# Mutating a minibinder against an Asgard PadR protein

The target is a transcription regulator PadR N-terminal domain-containing protein from the Asgard group.

Target sequence: MTSKADKEYDRWSKEVKRGAVTLAILALLERETAYGYEVVKRLEDMTSFLALEQGTVYPLLRRLEKRGLLVSEWNYEDKTKPKKYYRITDEGTDALAMMNKTWAELSKEMNTILFGDDQK

Starting binder sequence: MTEEELREILDELNALADRLINVEGKSADEVVEIVVEKKLNGHIKGVKLSDEMKGMIADFQQLLMYKLMLAAAQ

Predicted starting complex, target first:
């Protein structure tokens, strides 16, 4: 039996994860070009909350590319297993910078809301 | 889930993708939604996957994206 609290947590966590995953993917790809498997692997190694379900990474990368935040290139070294590599664009870097600033500010503000003021 | 069970699922999804692309003429967005977002995720959501299984899924998705690129070039 699933409580109302469980349902609300599930809804809230999905919304948080959706926004945070985009920020994380852009940050990872700003550092290094990668293909989808590598993105999932790196994210899993750094966070349990933002770990992607294995079937969500490529639709997400595809959407980011359509929005102009990523570009991709096919690597054909193994012609039986071509790999699509992604890197961040200038627009993606600009978006990431704005997201980083907001994340930093929001994190401080939320800590105050959740846990109270230190001195003021 | 076993590797053999996953292989069977991915084989079925490859066949579905081929049908959607080559017979029904679905757009790339439609194929990704049906095959990956609905079908693949439906099978693997909440399932603990070995590193080998994760690689199998990654290979499947790379091949699907490649098929979609080839179809768009026609």
């Amino acid at each position: 039996m699933t409580s109302k609290a469980d349902k609300e947590y599930d809804r809230w966590s999905k919304e948080v994860k959706r926004g945070a995953v985009t920020l994380a993917i852009l940050a990872l790809l700003e550092r290094e070009t990668a293909y989808g498997y590598e993105v999932v692997k790196r994210l899993e190694d750094m966070t349990s909350f933002l770990a992607l379900e294995q079937g969500t990474v490529y639709p997400l990368l595809r959407r980011l590319e359509k929005r102009g935040l990523l570009v991709s290139e096919w690597n054909y070294e193994d012609k039986t297993k071509p790999k699509k590599y992604y890197r961040i664009t200038d627009e993606g870097t600009d978006a990431l910078a704005m997201m980083n600033k907001t994340w930093a500010e929001l994190s401080k503000e939320m800590n105050t809301i959740l846990f109270g003021d230190d001195q003021k | 889930m076993t590797e053999e069970e996953l292989r069977e699922i991915l084989d079925e999804l490859n066949a579905l993708a081929d049908r959607l692309i080559n017979v029904e003429g679905k757009s790339a967005d439609e194929v990704v939604e049906i095959v990956v977002e609905k079908k693949l995720n439906g099978h693997i959501k909440g399932v603990k996957l070995s590193d080998e299984m994760k690689g199998m899924i990654a290979d499947f998705q790379q091949l699907l994206m490649y098929k979609l690129m080839l179809a768009a070039a026609q």

All structures and mutation effects described here come from computational prediction, and none is measured.

## 1. K45N and I57Q

In the starting binder, loop residue K45 grazes target E53, and I57 in helix 3 rests against target Q54. The K45N/I57Q mutant is predicted to bind more weakly, so the start remains the running best. No reliable binding mode emerges. Losing the nonpolar surface of I57 may matter, but its effect cannot be separated from that of K45N.

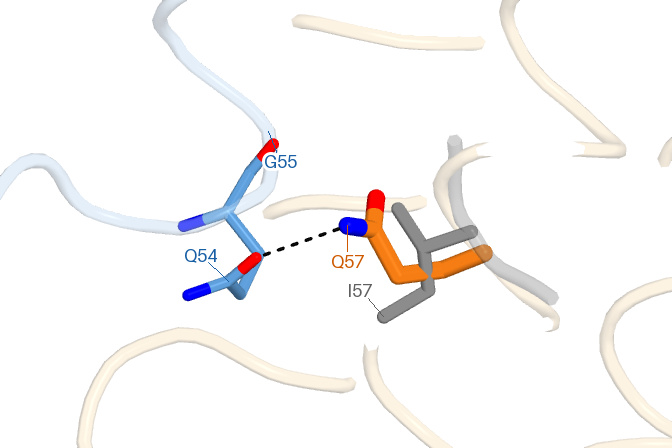
Binder mutation I57Q, with the old side chain in gray, the new one in orange, and target Q54 and G55 in blue. Throughout, dashed lines are the polar contacts of just the one model drawn; the text counts only contacts that most of the models share.

## 2. E37F, G55I and M69W

Binder E37, in helix 2, lies against target P59 and forms a salt bridge with target R63. In helix 3, binder G55 skims target Y37, and M69 contacts target W74. Predicted binding weakens with E37F, G55I and M69W. The new contacts are uncertain, although phenylalanine cannot preserve the salt bridge and the added bulk may crowd the interface.

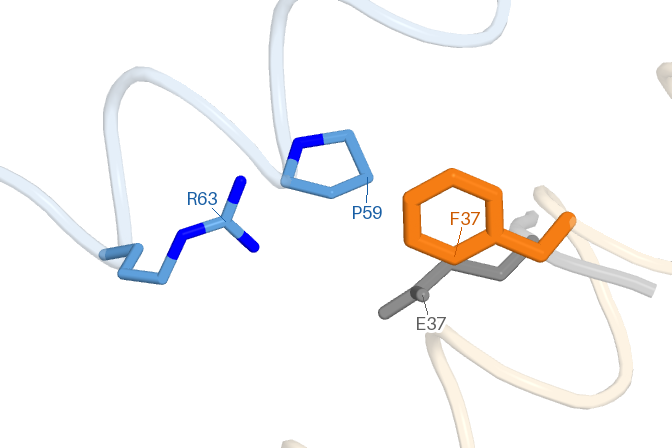
Binder mutation E37F beside target P59 and R63.

## 3. E37L, D51R and A58V

E37L removes the acid paired with target R63, D51R reverses the helix 3 charge paired with target K41, and A58V enlarges a side chain resting on target Y37. This mutant is predicted to bind more weakly than the start and cannot be placed reliably. Disrupted charge pairing is a plausible cause.

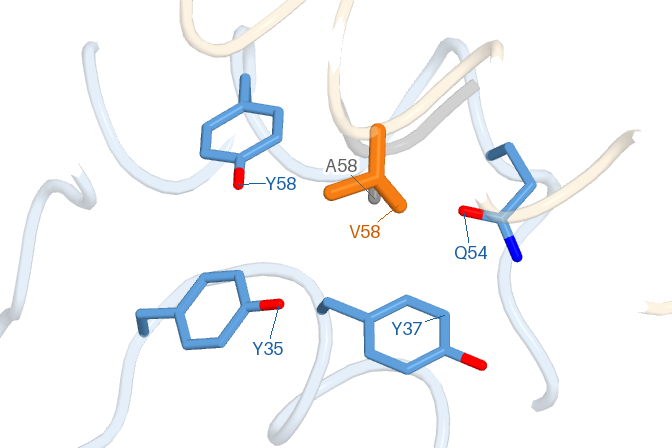
Binder mutation A58V among target Y35, Y37, Q54 and Y58.

## 4. D29P and Q61D

Binder D29, early in helix 2, forms salt bridges with target R62 and K66, while Q61 in helix 3 hydrogen-bonds to the backbone of target Q54. With D29P and Q61D, predicted binding is far weaker and the docking is uncertain. Proline removes the charge, and aspartate cannot donate a hydrogen bond as glutamine does, so either could be responsible.

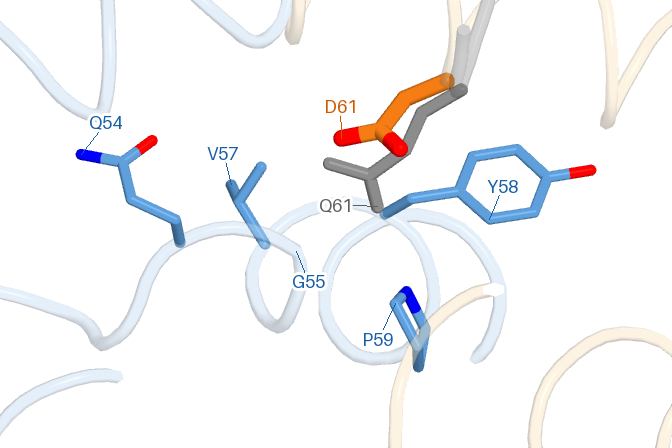
Binder mutation Q61D near target Q54, G55, Y58 and P59.

## 5. D59E and M69D

D59E lengthens the helix 3 acid paired with target K81, and M69D puts a charge where methionine lies against target W74. The mutant is predicted to bind more tightly and becomes the running best.

Binder E59 keeps the existing salt bridge. D69 still contacts target W74, now hydrogen-bonds to it, and adds a salt bridge with target K84. A carboxylate suits both an indole NH and a lysine, which suggests a contribution from M69D, though neither mutation is tested alone.

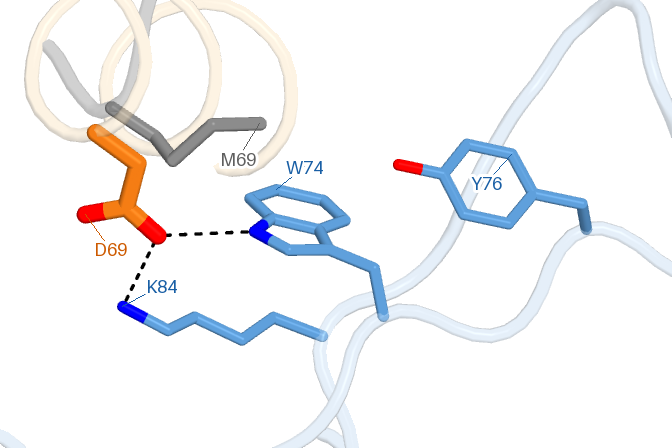
Binder mutation M69D with target W74, Y76 and K84.

## 6. S27N, Q61W and Y66M

S27N alters a loop residue with no consistent target contact. Q61W replaces the glutamine that touches target Y58 and bonds to the target Q54 backbone, and Y66M removes a ring lying against target W74, Y76 and P82. Tighter binding is predicted, and all three mutations are carried forward.

Binder W61 sits against target Y58 and R62, where its broad ring may benefit from aromatic and cation–π interactions. M66 retains target W74 and P82, and N27 stays out of contact. Elsewhere, binder K54 gains a backbone hydrogen bond with target Q54, while Q62 loses touch with target Y35. The individual contributions are not isolated.

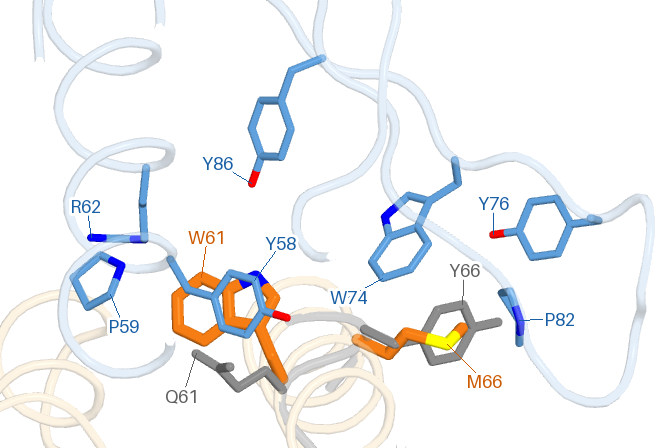
Binder mutations Q61W and Y66M with target Y58, R62, W74, Y76 and P82.

## 7. K45I, D51S and Q62Y

In the running best, K45 and D51 only brush target E53 and Y37, respectively, and Q62 in helix 3 hydrogen-bonds to the backbone of target K84. Combining K45I, D51S and Q62Y makes predicted binding much weaker, with no dependable model of the complex. Tyrosine may be too large for the space that glutamine occupies.

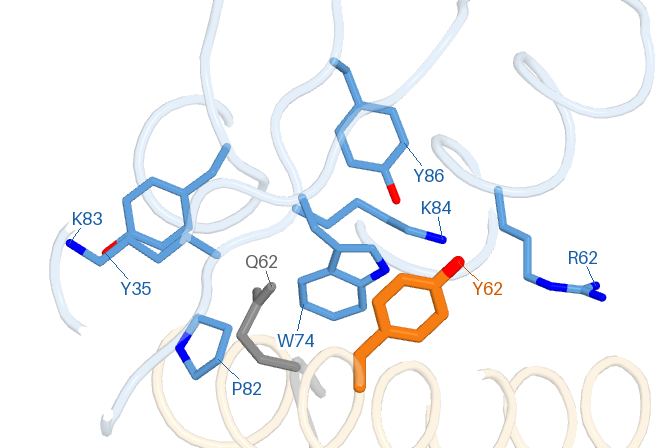
Binder mutation Q62Y, overlaid on the earlier design's pose, near target Y35, W74, K83 and K84.

## 8. D29H and D69N

D29H removes the acid paired with target R62 and K66, and D69N neutralizes the one bonded to target W74 and K84. The mutant is predicted to bind far more weakly. Binder H29 only grazes target R62, V32 loses contact with that arginine, and N69 has no steady partner. These basic patches appear to favor negative charge, though the cost at each is unknown.

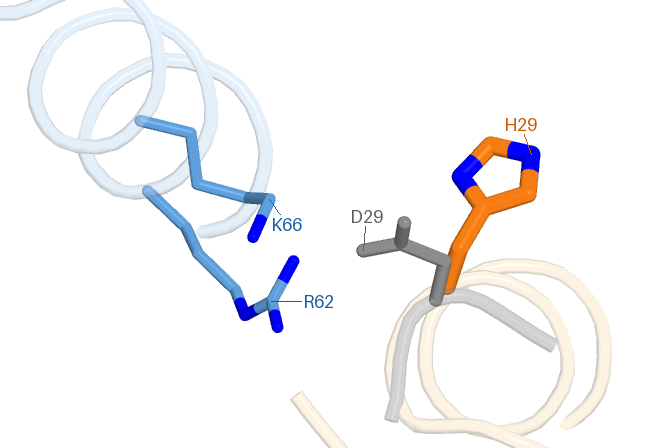
Binder mutation D29H facing target R62 and K66.

## 9. N41S and G55V

N41S shortens a helix 2 residue that hydrogen-bonds to target T56 and the target G55 backbone. G55V adds a side chain where the binder skims target Y37. Predicted binding is about the same, and neither mutation is kept.

Of its hydrogen bonds, binder S41 retains only the one to the backbone, while V55 settles against target Y37. Other contacts may offset one another: binder D51 regains its salt bridge with target K41, for example, as D69 loses its bridge with target K84.

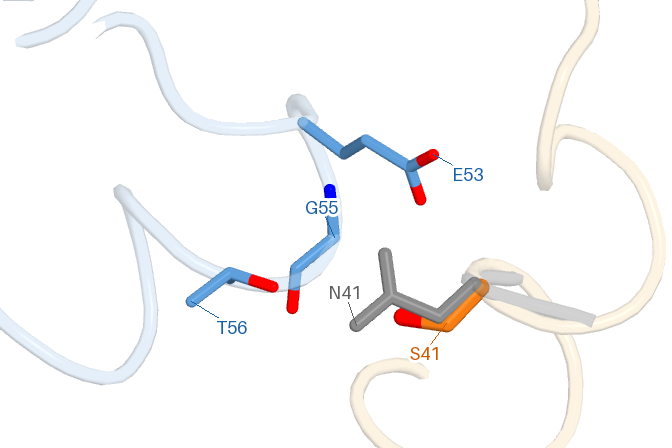
Binder mutation N41S beside target E53, G55 and T56.

## 10. K45S and Q62D

K45S trims the loop lysine that brushes target E53, and Q62D replaces the glutamine bonded to the target K84 backbone. The pair is predicted to bind more tightly, giving a new running best.

Binder D62 hydrogen-bonds to target Y35 and nestles among target Y35, W74 and K83. Its neighbors gain contacts too: A58 meets target Y35, W61 bonds to target Y86, and M65 reaches target K84, although D69 loses its salt bridge to that lysine. S45 remains peripheral, so a closer fit around the short acid is a likely, though unproven, explanation.

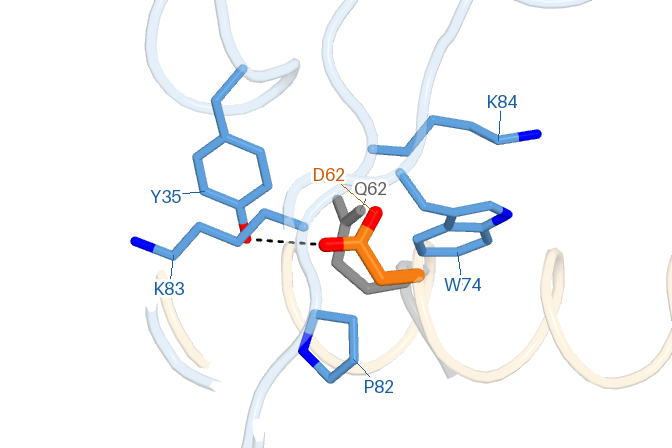
Binder mutation Q62D among target Y35, W74, K83 and K84.

## 11. L40R and D62R

L40R changes a helix 2 leucine lightly touching target G55, and D62R replaces the aspartate bonded to target Y35. Modelled affinity falls sharply, and the binder finds no clear placement. A long, positive side chain at position 62 probably fits poorly near target K83 and K84, and L40R may add to the loss.

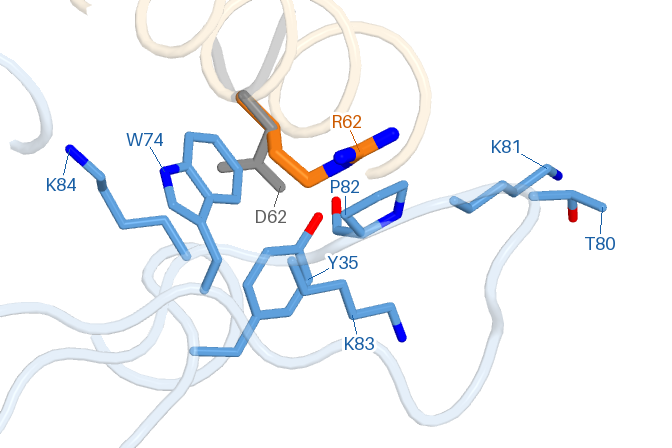
Binder mutation D62R, overlaid on the earlier design's pose, near target Y35, W74, K81, K83 and K84.

## 12. A28I and M66R

Binder A28 in helix 2 just reaches target R62, and M66 lies against target W74 and P82. The A28I/M66R mutant is predicted to bind much more weakly.

I28 contacts target Y58 and R62, and R66 keeps methionine's partners, so local contacts do not explain the drop. The fit may be disturbed more widely, since binder V32 parts from target R62, A58 parts from target Y35, and K54 loses its backbone bond with target Q54.

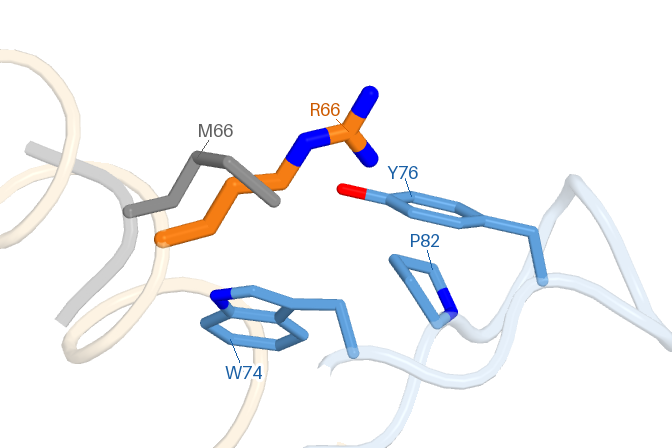
Binder mutation M66R with target W74, Y76 and P82.

## 13. D29E and M65R

D29E extends the acid paired with target R62 and K66. M65R charges a helix 3 position surrounded by target R62, W74 and K84. Far weaker binding is predicted, without a trustworthy arrangement of the chains. Because D29E preserves charge, repulsion between the new arginine and its basic surroundings seems the likelier cause.

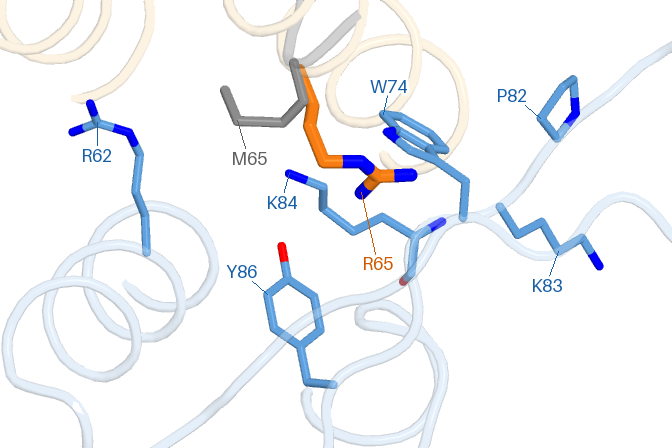
Binder mutation M65R, overlaid on the earlier design's pose, near target R62, W74 and K84.

## 14. A28Y, E37L and I57H

Binder A28 grazes target R62, E37 engages target P59 and R63, and I57 rests on target Q54. With A28Y, E37L and I57H, the binder is expected to bind more weakly.

It also shifts position. Y28 meets target R62 and H57 stays on target Q54, but L37 has no stable contact. Binder D29 loses target K66, and V32 loses target P59 and R62. New helix 3 contacts apparently fail to compensate for this loosening of helix 2.

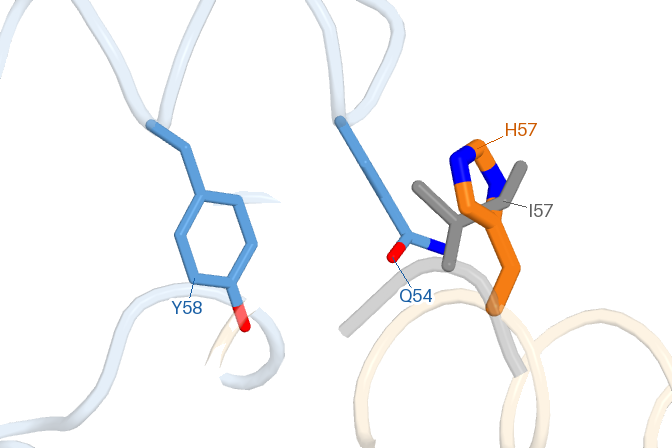
Binder mutation I57H beside target Q54 and Y58.

## 15. L40N, D62H and M65V

L40N alters the leucine skimming target G55, D62H replaces the acid bonded to target Y35, and M65V shortens the side chain against target R62, W74 and K84. Predicted binding is much weaker, and the contacts are unresolved. Histidine may crowd its site, while valine may lack methionine's reach.

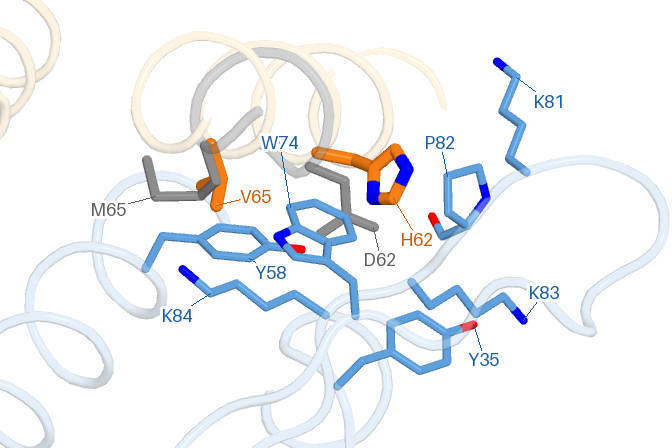
Binder mutations D62H and M65V with target Y35, Y58, W74, K83 and K84.

## 16. I44G, L49H and D62L

Binder I44 in helix 2 lightly touches target E53, Q54 and G55, loop residue L49 brushes target Q54, and D62 bonds to target Y35. Together, I44G, L49H and D62L greatly weaken predicted binding, leaving no well-defined complex. Leucine lacks aspartate's charge and hydrogen bonding, and the other mutations could destabilize the binder's own fold.

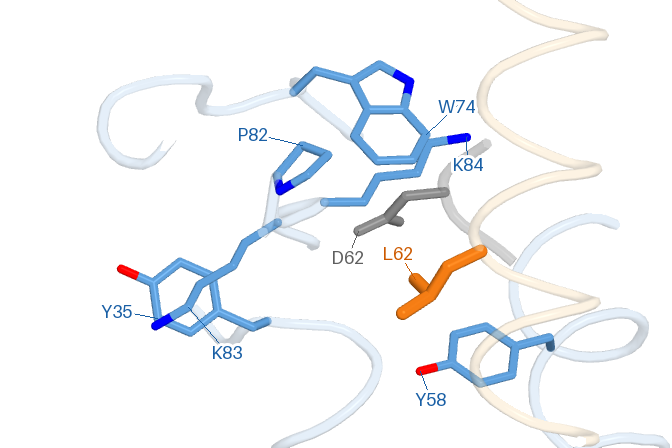
Binder mutation D62L among target Y35, W74, K83 and K84.

## 17. D62F and M66D

D62F puts a ring where aspartate meets target Y35, W74 and K83, and M66D puts an acid where methionine covers target W74 and P82. This mutant is predicted to bind far more weakly. Its placement is uncertain, but both sites look mismatched: one loses a polar bond and the other a nonpolar contact.

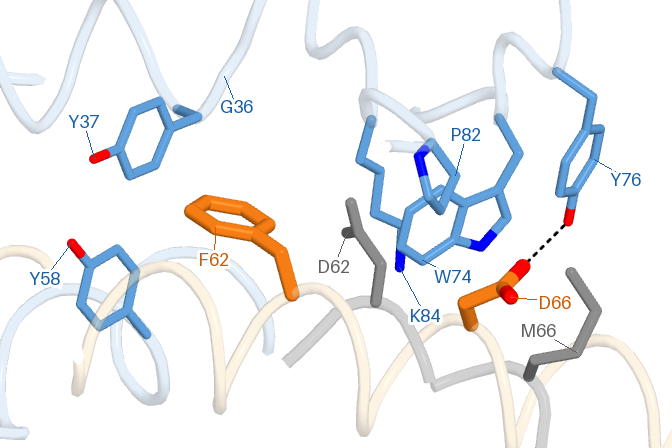
Binder mutations D62F and M66D with target Y37, Y58, W74, Y76 and P82.

## 18. G55W and W61D

Binder G55 skims target Y37, while W61 lies against target Y58, P59 and R62 and bonds to target Y86. G55W with W61D gives much weaker predicted binding, so the running best stands.

W55 contacts target Y35, Y37 and K83, but D61 retains only target Y58, and binder N41 loses its hold on target G55. The added tryptophan apparently cannot substitute for the one removed.

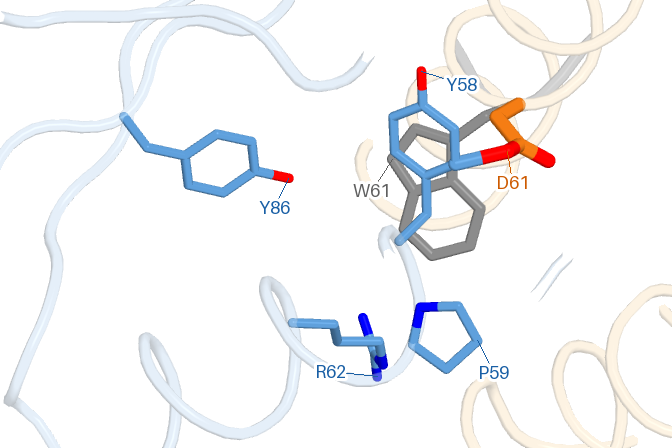
Binder mutation W61D near target Y58, P59, R62 and Y86.

## Final design and target preferences

The overall best is mutant 10, which carries K45S, D59E, Q61W, Q62D, Y66M and M69D, plus S27N away from the interface. It is predicted to bind far more tightly than the start, with a confidently modelled interface.

Final binder sequence: MTEEELREILDELNALADRLINVEGKNADEVVEIVVEKKLNGHISGVKLSDEMKGMIAEFWDLLMMKLDLAAAQ

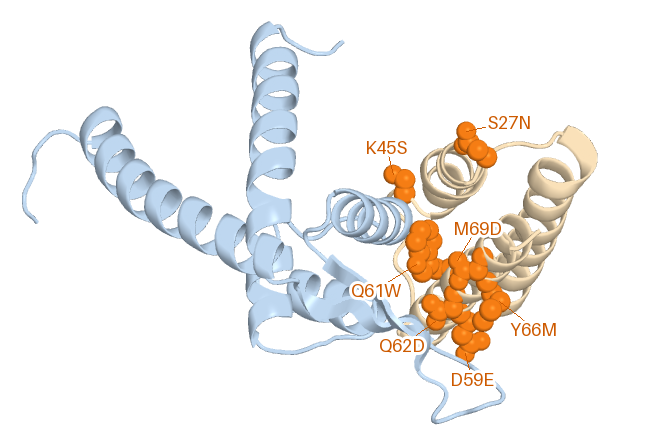
The final complex, with the target in pale blue, the binder in pale orange, and side chains that differ from the start as orange spheres.

The predictions favor acids facing the target's basic residues: binder D29 against target R62 and K66, E37 against target R63, and E59 against target K81. Helix 2 also supplies compact nonpolar residues, V32 and V36, over target P59, and a polar N41 for target G55 and T56. In helix 3, binder K54 pairs with target E44, I57 rests on target Q54, and the small A58 fits against target Y35 and Y37.

Further along that helix, the favored pattern is a large aromatic at 61, a short acid at 62, flexible nonpolar methionines at 65 and 66, and an aspartate at 69 that hydrogen-bonds to target W74. Since mutations always come in combination, these preferences are inferences. The predictions argue against removing the helix 2 acids, or placing aspartate at 61, bulky or positive residues at 62, or charged residues in place of the methionines at 65 and 66.